Scientist: How does a small helical binder grip a surface where oily side chains sit among polar ones? Covering the oily ones is favorable, but burying a polar group without a partner has a cost. Our target is an EthD family reductase from Cyclobacteriaceae.

The target sequence: MKKGMIKLSVLYPNVDDATFNMDYYCDHHLPLVRSLLGDHCKGVEVEKGLAGLPPPDTPAPYIVCGHLFFDSMADLHVSVNANLEQMVGDIPNFTNVQPVVQIAEVVM

The starting minibinder, with 87 residues: NELVEEILEQLKRLARIVKREIRRSPPGSRQRRRLELAYRLLEEAIEDMEEEGELGDRTVLVLFFAYQVLAQVEREDEERRRRRRRR

Computed backbone of the complex, before any changes:
């Protein structure tokens, strides 16, 4: 994504007894999010956590990370605020994990 | 501004819902503490928005948190109902 874009990150910590239904997330949740945000959302990136420090057996600190990209804070506000009830309300359908949420500006 | 008024109404509606859920929540519970935090954040956002007349940089995060807390309350309520049906 380009410098100056806004990124909304939703990070699912690898806590004890965490469950995450990846099939639902990819097949239902993300399509719902993209439909609701429409053309305001310029990109989506999703990662599955593989590993953390120290080596060799430390699990990733986040099991899944999702990122939504916007041209501006205005685009984020207009699309996300009105749809949060549906998007956040859907989270219990695929995970018992409370996400960590961050808004950031892309600097390179 | 039409977006500002829409979001202000959303914040106020959520504050009323969260306040109702506080009254329903178990005293001293983690659920109640999170609802109380959500309520304080909603009230602060409402006050700031009414005073400044514009959408604050953190409003989306306040909404996100409030909806997250309410979704968790509904999940926990369903779990309690399922356990009672098992007798």
């Amino acid at each position: 994504m380009k410098k100056g874009m806004i990124k909304l990150s939703v990070l699912y910590p690898n806590v004890d007894d965490a469950t995450f239904n990846m099939d639902y997330y990819c097949d239902h949740h993300l399509p719902l999010v993209r439909s609701l945000l429409g053309d305001h959302c310029k990109g989506v990136e999703v990662e599955k956590g593989l590993a953390g420090l120290p080596p060799p057996d430390t699990p990733a600190p986040y099991i899944v990370c999702g990122h939504l990209f916007f041209d501006s804070m205005a685009d984020l506000h207009v699309s996300v605020n009105a749809n949060l009830e549906q998007m956040v309300g859907d989270i219990p359908n695929f995970t018992n994990v409370q996400p960590v949420v961050q808004i950031a500006e892309v600097v390179m | 501004n039409e977006l500002v008024e829409e979001i202000l109404e959303q914040l106020k509606r959520l504050a009323r819902i969260v306040k109702r859920e506080i009254r329903r929540s178990p005293p001293g519970s983690r659920q109640r503490r999170r609802l109380e935090l959500a309520y304080r954040l909603l009230e602060e956002a409402i006050e700031d928005m009414e005073e400044e007349g514009e959408l604050g940089d953190r409003t989306v995060l306040v909404l996100f948190f409030a909806y997250q807390v309410l979704a968790q309350v509904e999940r926990e309520d369903e779990e309690r109902r399922r356990r009672r049906r098992r007798r």

Colleague: Binder helix 3 lies across the target's Leu76, Leu84, Val88, Val101 and Ile103, while helix 1 meets its Val78, Asn81 and Glu85. Nothing here is measured, and all structures and binding effects are model predictions.

Scientist: What do the binder changes L61I and Q68W do?

Colleague: Predicted affinity increases, making this candidate the current lead. In helix 3, Gln68 hydrogen-bonds to target Gln98. Trp68 gives up that bond but spreads over the target's Val88, Ile91, Pro92, Val97, Gln98 and Pro99. Ile61 keeps leucine's contact with target Ile103, so the broad indole ring is the likelier contributor.

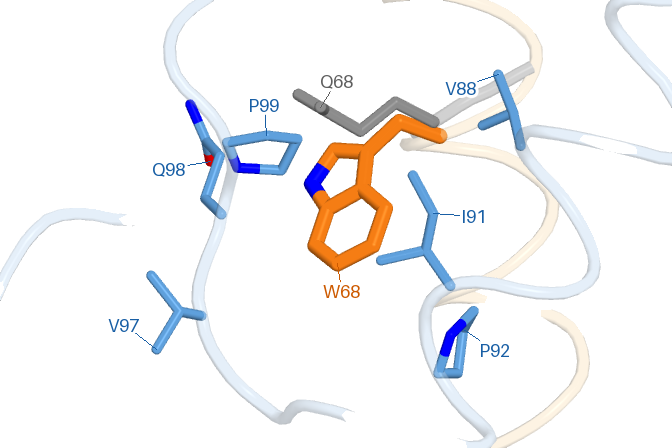
Q68W beside target Val88, Ile91, Pro92 and Gln98, with the old side chain gray, the new one orange and target residues blue. Only one of the repeated predictions is pictured each time, with dashes for its possible hydrogen bonds; the text counts only contacts that most of the models share.

Scientist: What about L55E with Y67F?

Colleague: Predicted affinity is lower, so neither is kept. In a binder loop, Glu55 adds hydrogen bonds to target His77 and Asn81, where leucine simply rests against His77. Phe67 retains tyrosine's neighbors, target Leu84, Glu85 and Val88. The new bonds may not repay stripping water from a carboxylate, or the tyrosine hydroxyl may matter.

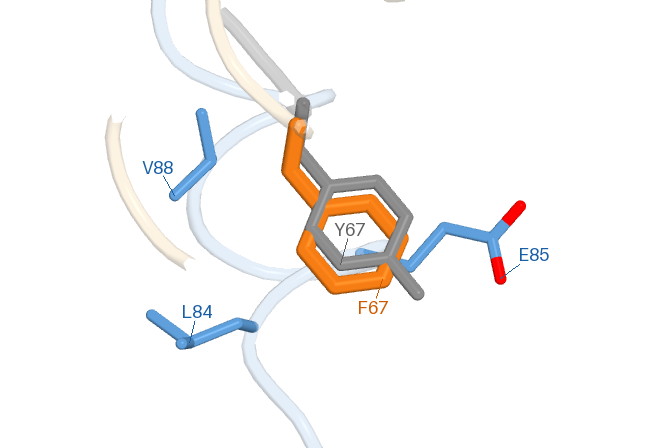
Y67F beside target Leu84, Glu85 and Val88.

Scientist: And F64K with R75L, both in helix 3?

Colleague: They are expected to reduce affinity sharply, and the candidate has no reliable docked position. In the current lead, Phe64 nestles among the target's Val10, Leu84, Val88, Ile91, Pro99 and Val101, while Arg75 touches target Pro92. Putting a charge into that oily hollow is the likely problem.

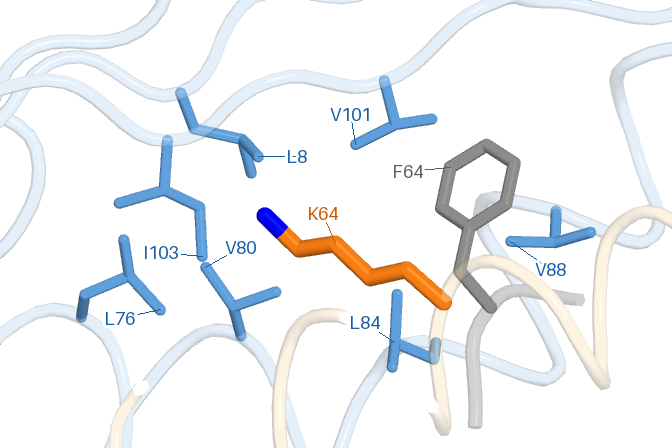
F64K laid onto the earlier design's pose, near target Leu84, Val88 and Val101.

Scientist: How does Y67M with A71H fare?

Colleague: The pair is predicted to be harmful. Met67 touches the same target residues as tyrosine. One helical turn along, His71 reaches target Val88 and Gly89, where alanine only grazes Gly89 and Pro92. However, binder Leu63 loses target Asn81, and binder Phe64 loses target Val10. A flexible chain may replace the flat ring poorly.

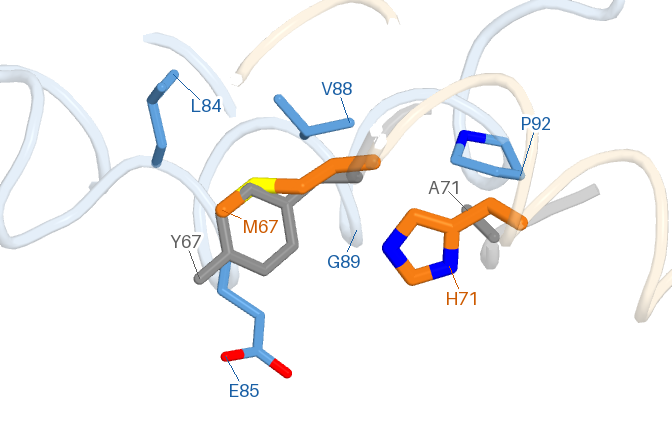
Y67M and A71H beside target Leu84, Glu85, Val88 and Gly89.

Scientist: Suppose we make A71L and R75P.

Colleague: Predicted affinity decreases. The binder shifts, with Leu71 meeting target Leu84, Glu85 and Val88, and Pro75 facing target Gln98 instead of Pro92. Binder helix 1 loses contacts with target Val78 and Asn81. Proline lacks a backbone amide hydrogen, so it may distort helix 3.

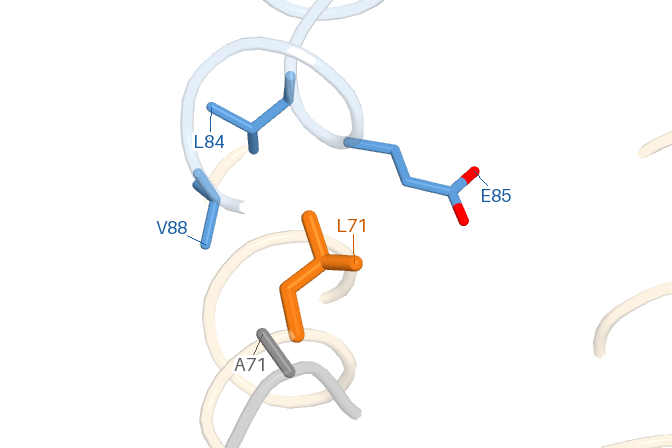
A71L beside target Leu84, Glu85 and Val88, with the old binder laid onto the new pose.

Scientist: What happens with L3T and W68I?

Colleague: Predicted affinity is far lower. In helix 1, Thr3 lets go of target Val78, which leucine touches. Ile68 keeps target Val88, Gln98 and Pro99 but cannot reach Ile91, Pro92 or Val97. Both changes remove nonpolar surface, and a new salt bridge from binder Arg13 to target Glu85 apparently cannot compensate.

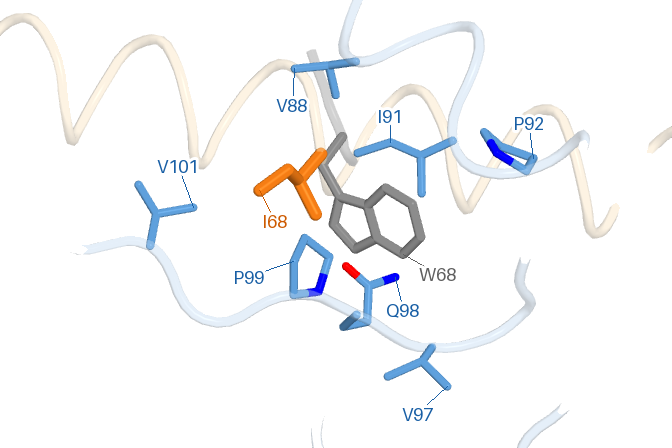
W68I beside target Val88, Ile91, Pro92, Gln98 and Pro99.

Scientist: And L3Y with F64M?

Colleague: A large drop in affinity is predicted. Tyr3 still touches target Val78. Met64 keeps only Leu84 and Val101 of phenylalanine's target neighbors. Together with the lysine candidate, this suggests the hollow needs a ring's shape as well as nonpolar chemistry.

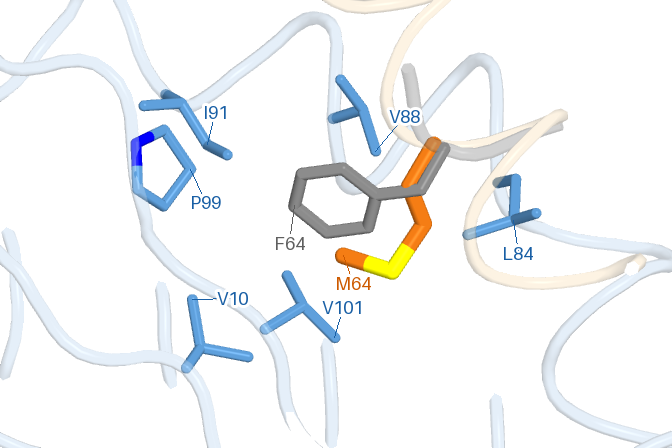
F64M among target Val10, Leu84, Val88, Ile91, Pro99 and Val101.

Scientist: What comes of I7T and A71M?

Colleague: They are expected to enhance affinity, and both enter the current lead. Met71 settles against target Pro92, which alanine only brushes. In helix 1, Thr7 makes lighter contact with target Asn81 than isoleucine does, and some contacts elsewhere disappear. Methionine's reach may help, as may a polar residue beside that amide.

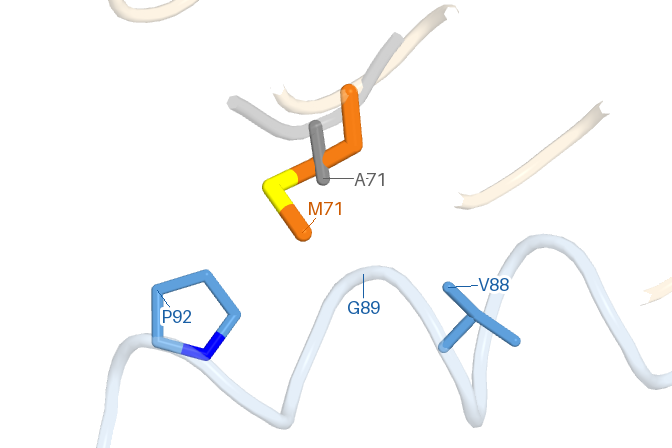
A71M beside target Val88, Gly89 and Pro92.

Scientist: How about R34K with L63V?

Colleague: Predicted affinity falls, so the current lead stands. In helix 2, Lys34 skims target Gln98 just as arginine does. In helix 3, the shorter Val63 keeps target Leu84 but loses Asn81. That loss, or valine's weaker helix preference, may outweigh a new bond from the backbone of binder Gly56 to target His77.

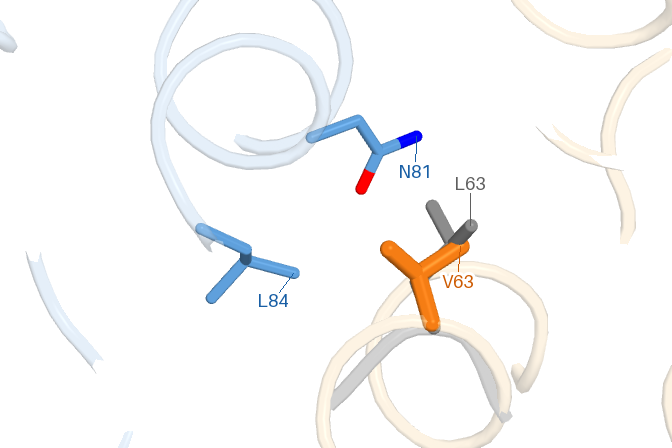
L63V beside target Asn81 and Leu84.

Scientist: What if T7R, T59S and I61M come together?

Colleague: They are predicted to be very harmful. Arg7 presses against target Asn81, and Ser59 in helix 3 hydrogen-bonds to it, whereas Thr59 has no lasting target contact. Met61 retains target Val101 and Ile103. Binder Leu3 loses target His77, but the contacts hardly explain so large a decline.

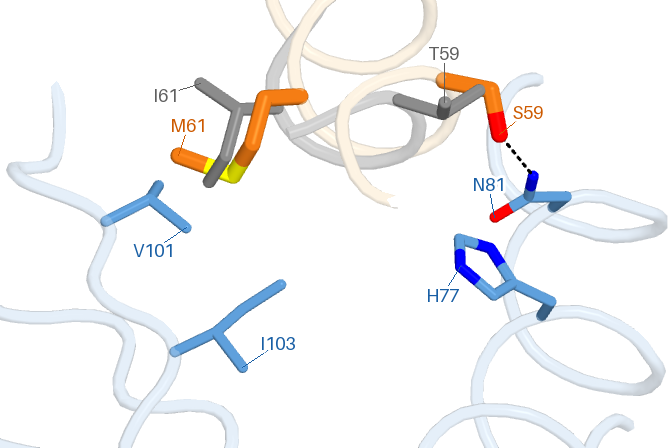
I61M and T59S near target His77, Asn81, Val101 and Ile103.

Scientist: And L63I with R75H?

Colleague: Predicted affinity is lower. Ile63 keeps target Asn81 and Leu84, but His75 loses arginine's contact with target Pro92, and binder Ile61 slips off target Val101. Like valine, isoleucine branches close to the backbone, which may suit this helical position less than leucine.

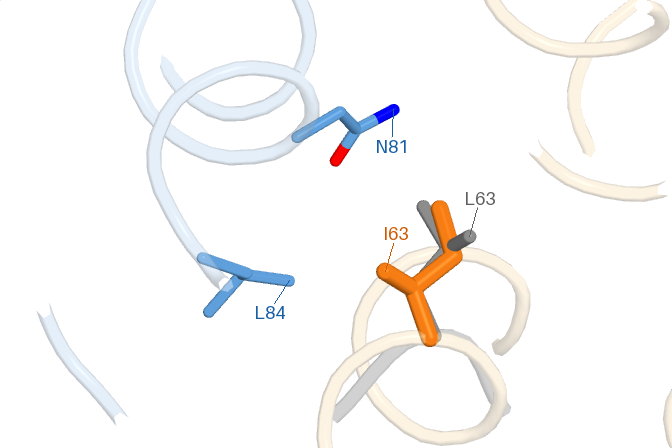
L63I beside target Asn81 and Leu84.

Scientist: What do V60P and I61L do?

Colleague: Predicted affinity is higher, and this becomes the current lead. Pro60 keeps valine's contacts with target Leu76 and Ile103 and adds His77. It sits near the start of helix 3, where proline is more easily accommodated. Leu61 restores the starting residue and still touches target Val101 and Ile103, while binder Phe64 regains target Leu84.

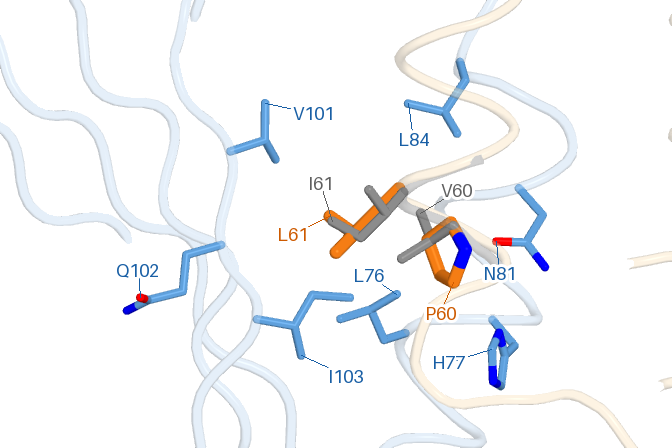
V60P and I61L beside target Leu76, His77, Val101 and Ile103.

Scientist: How does L55F with R75E compare?

Colleague: Predicted affinity decreases steeply. Phe55 still meets target His77, and Glu75 still meets target Pro92, though binder Leu3 loses His77. The bulkier ring might crowd that histidine, or the charge reversal might be costly, but the contacts leave the cause unclear.

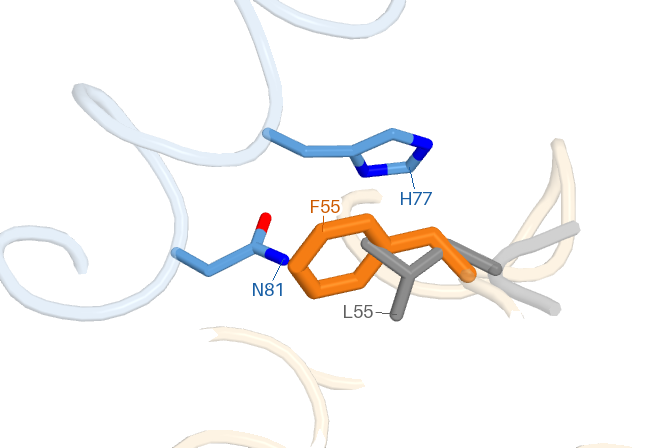
L55F beside target His77 and Asn81.

Scientist: And Q10M with L55N?

Colleague: These are expected to reduce affinity. In helix 1, Gln10 hydrogen-bonds to the backbone of target Asn81. Met10 touches target Asn81 and Ala82 but cannot make that bond. Asn55 stays against target His77 with less nonpolar surface than leucine. Either loss could matter.

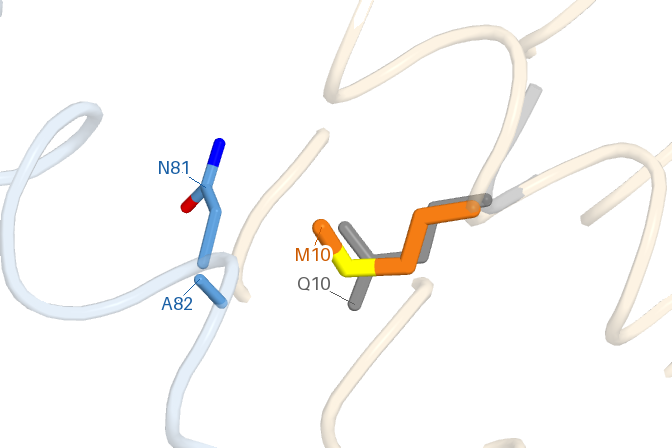
Q10M beside target Asn81 and Ala82.

Scientist: What about L3V, R34G and T59V?

Colleague: The combination is predicted to be helpful and joins the current lead. Val3 preserves leucine's contacts with target His77 and Val78. Gly34 gives up arginine's hydrogen bond to target Gln98, and Val59, like threonine, only grazes target His77 and Asn81. Meanwhile, binder Thr7 gains a hydrogen bond to target Asn81, and binder Asp57 touches target Met73. The binder may seat better, though no single change can take the credit.

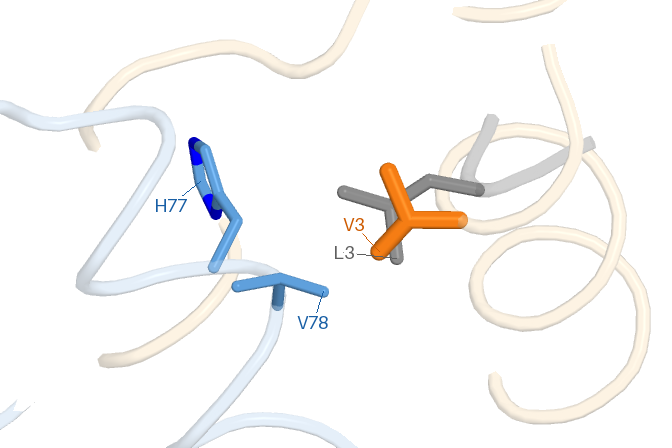
L3V beside target His77 and Val78.

Scientist: And R23A with R40S?

Colleague: Predicted affinity is essentially unchanged, and the current lead stays. These positions, in helices 1 and 2, make no persistent target contact before or after, which probably explains the indifference.

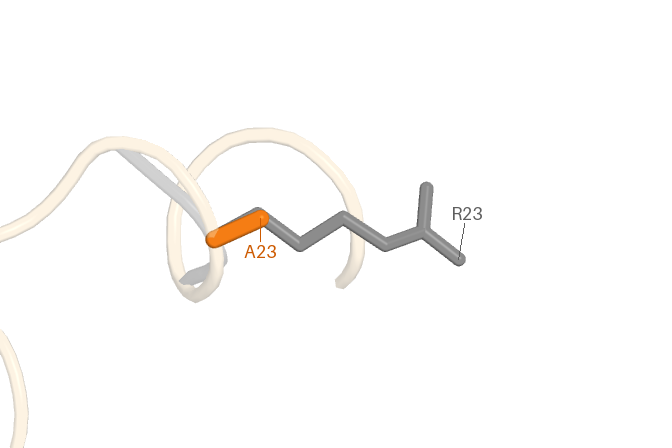
R23A, with no target residue close enough to be drawn.

Scientist: Which design comes out best overall?

Colleague: The one carrying L3V, I7T, R34G, T59V, V60P, Q68W and A71M. Its predicted affinity is far higher than the starting design's, and its interface is modelled with confidence.

Its sequence: NEVVEETLEQLKRLARIVKREIRRSPPGSRQRRGLELAYRLLEEAIEDMEEEGELGDRVPLVLFFAYWVLMQVEREDEERRRRRRRR

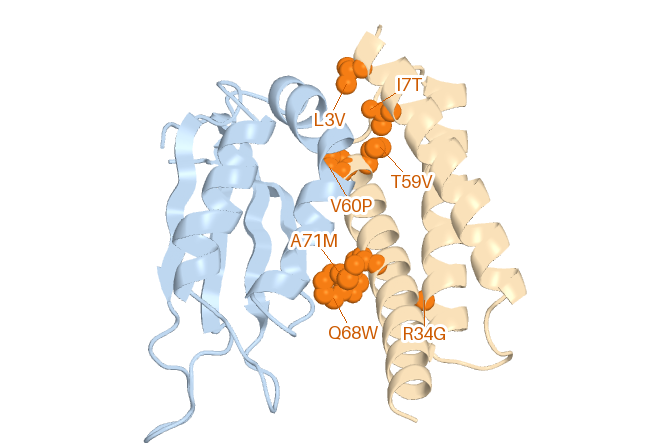
The whole final complex, with the target pale blue, the binder pale orange and side chains that differ from the start as orange spheres.

Scientist: So what does this target want from a binder?

Colleague: Changes come in groups, so individual preferences are inferences. The predictions favor an aromatic center on binder helix 3: Phe64 in the hollow by target Leu84 and Val101, Trp68 across target Val88, Ile91 and Pro99, and Tyr67 over target Leu84 and Glu85. Around it, they favor nonpolar Pro60, Leu61 and Leu63 on the binder, with the long chains of Met71 and Arg75 against target Pro92.

Elsewhere, they favor aliphatic side chains at binder positions 3 and 55 beside target His77, and polar Thr7 and Gln10 bonding to target Asn81. They argue against charge at binder position 64, replacing the central rings, branching near the backbone at 63 and proline far into helix 3. An extra hydrogen bond alone is no assurance of higher predicted affinity.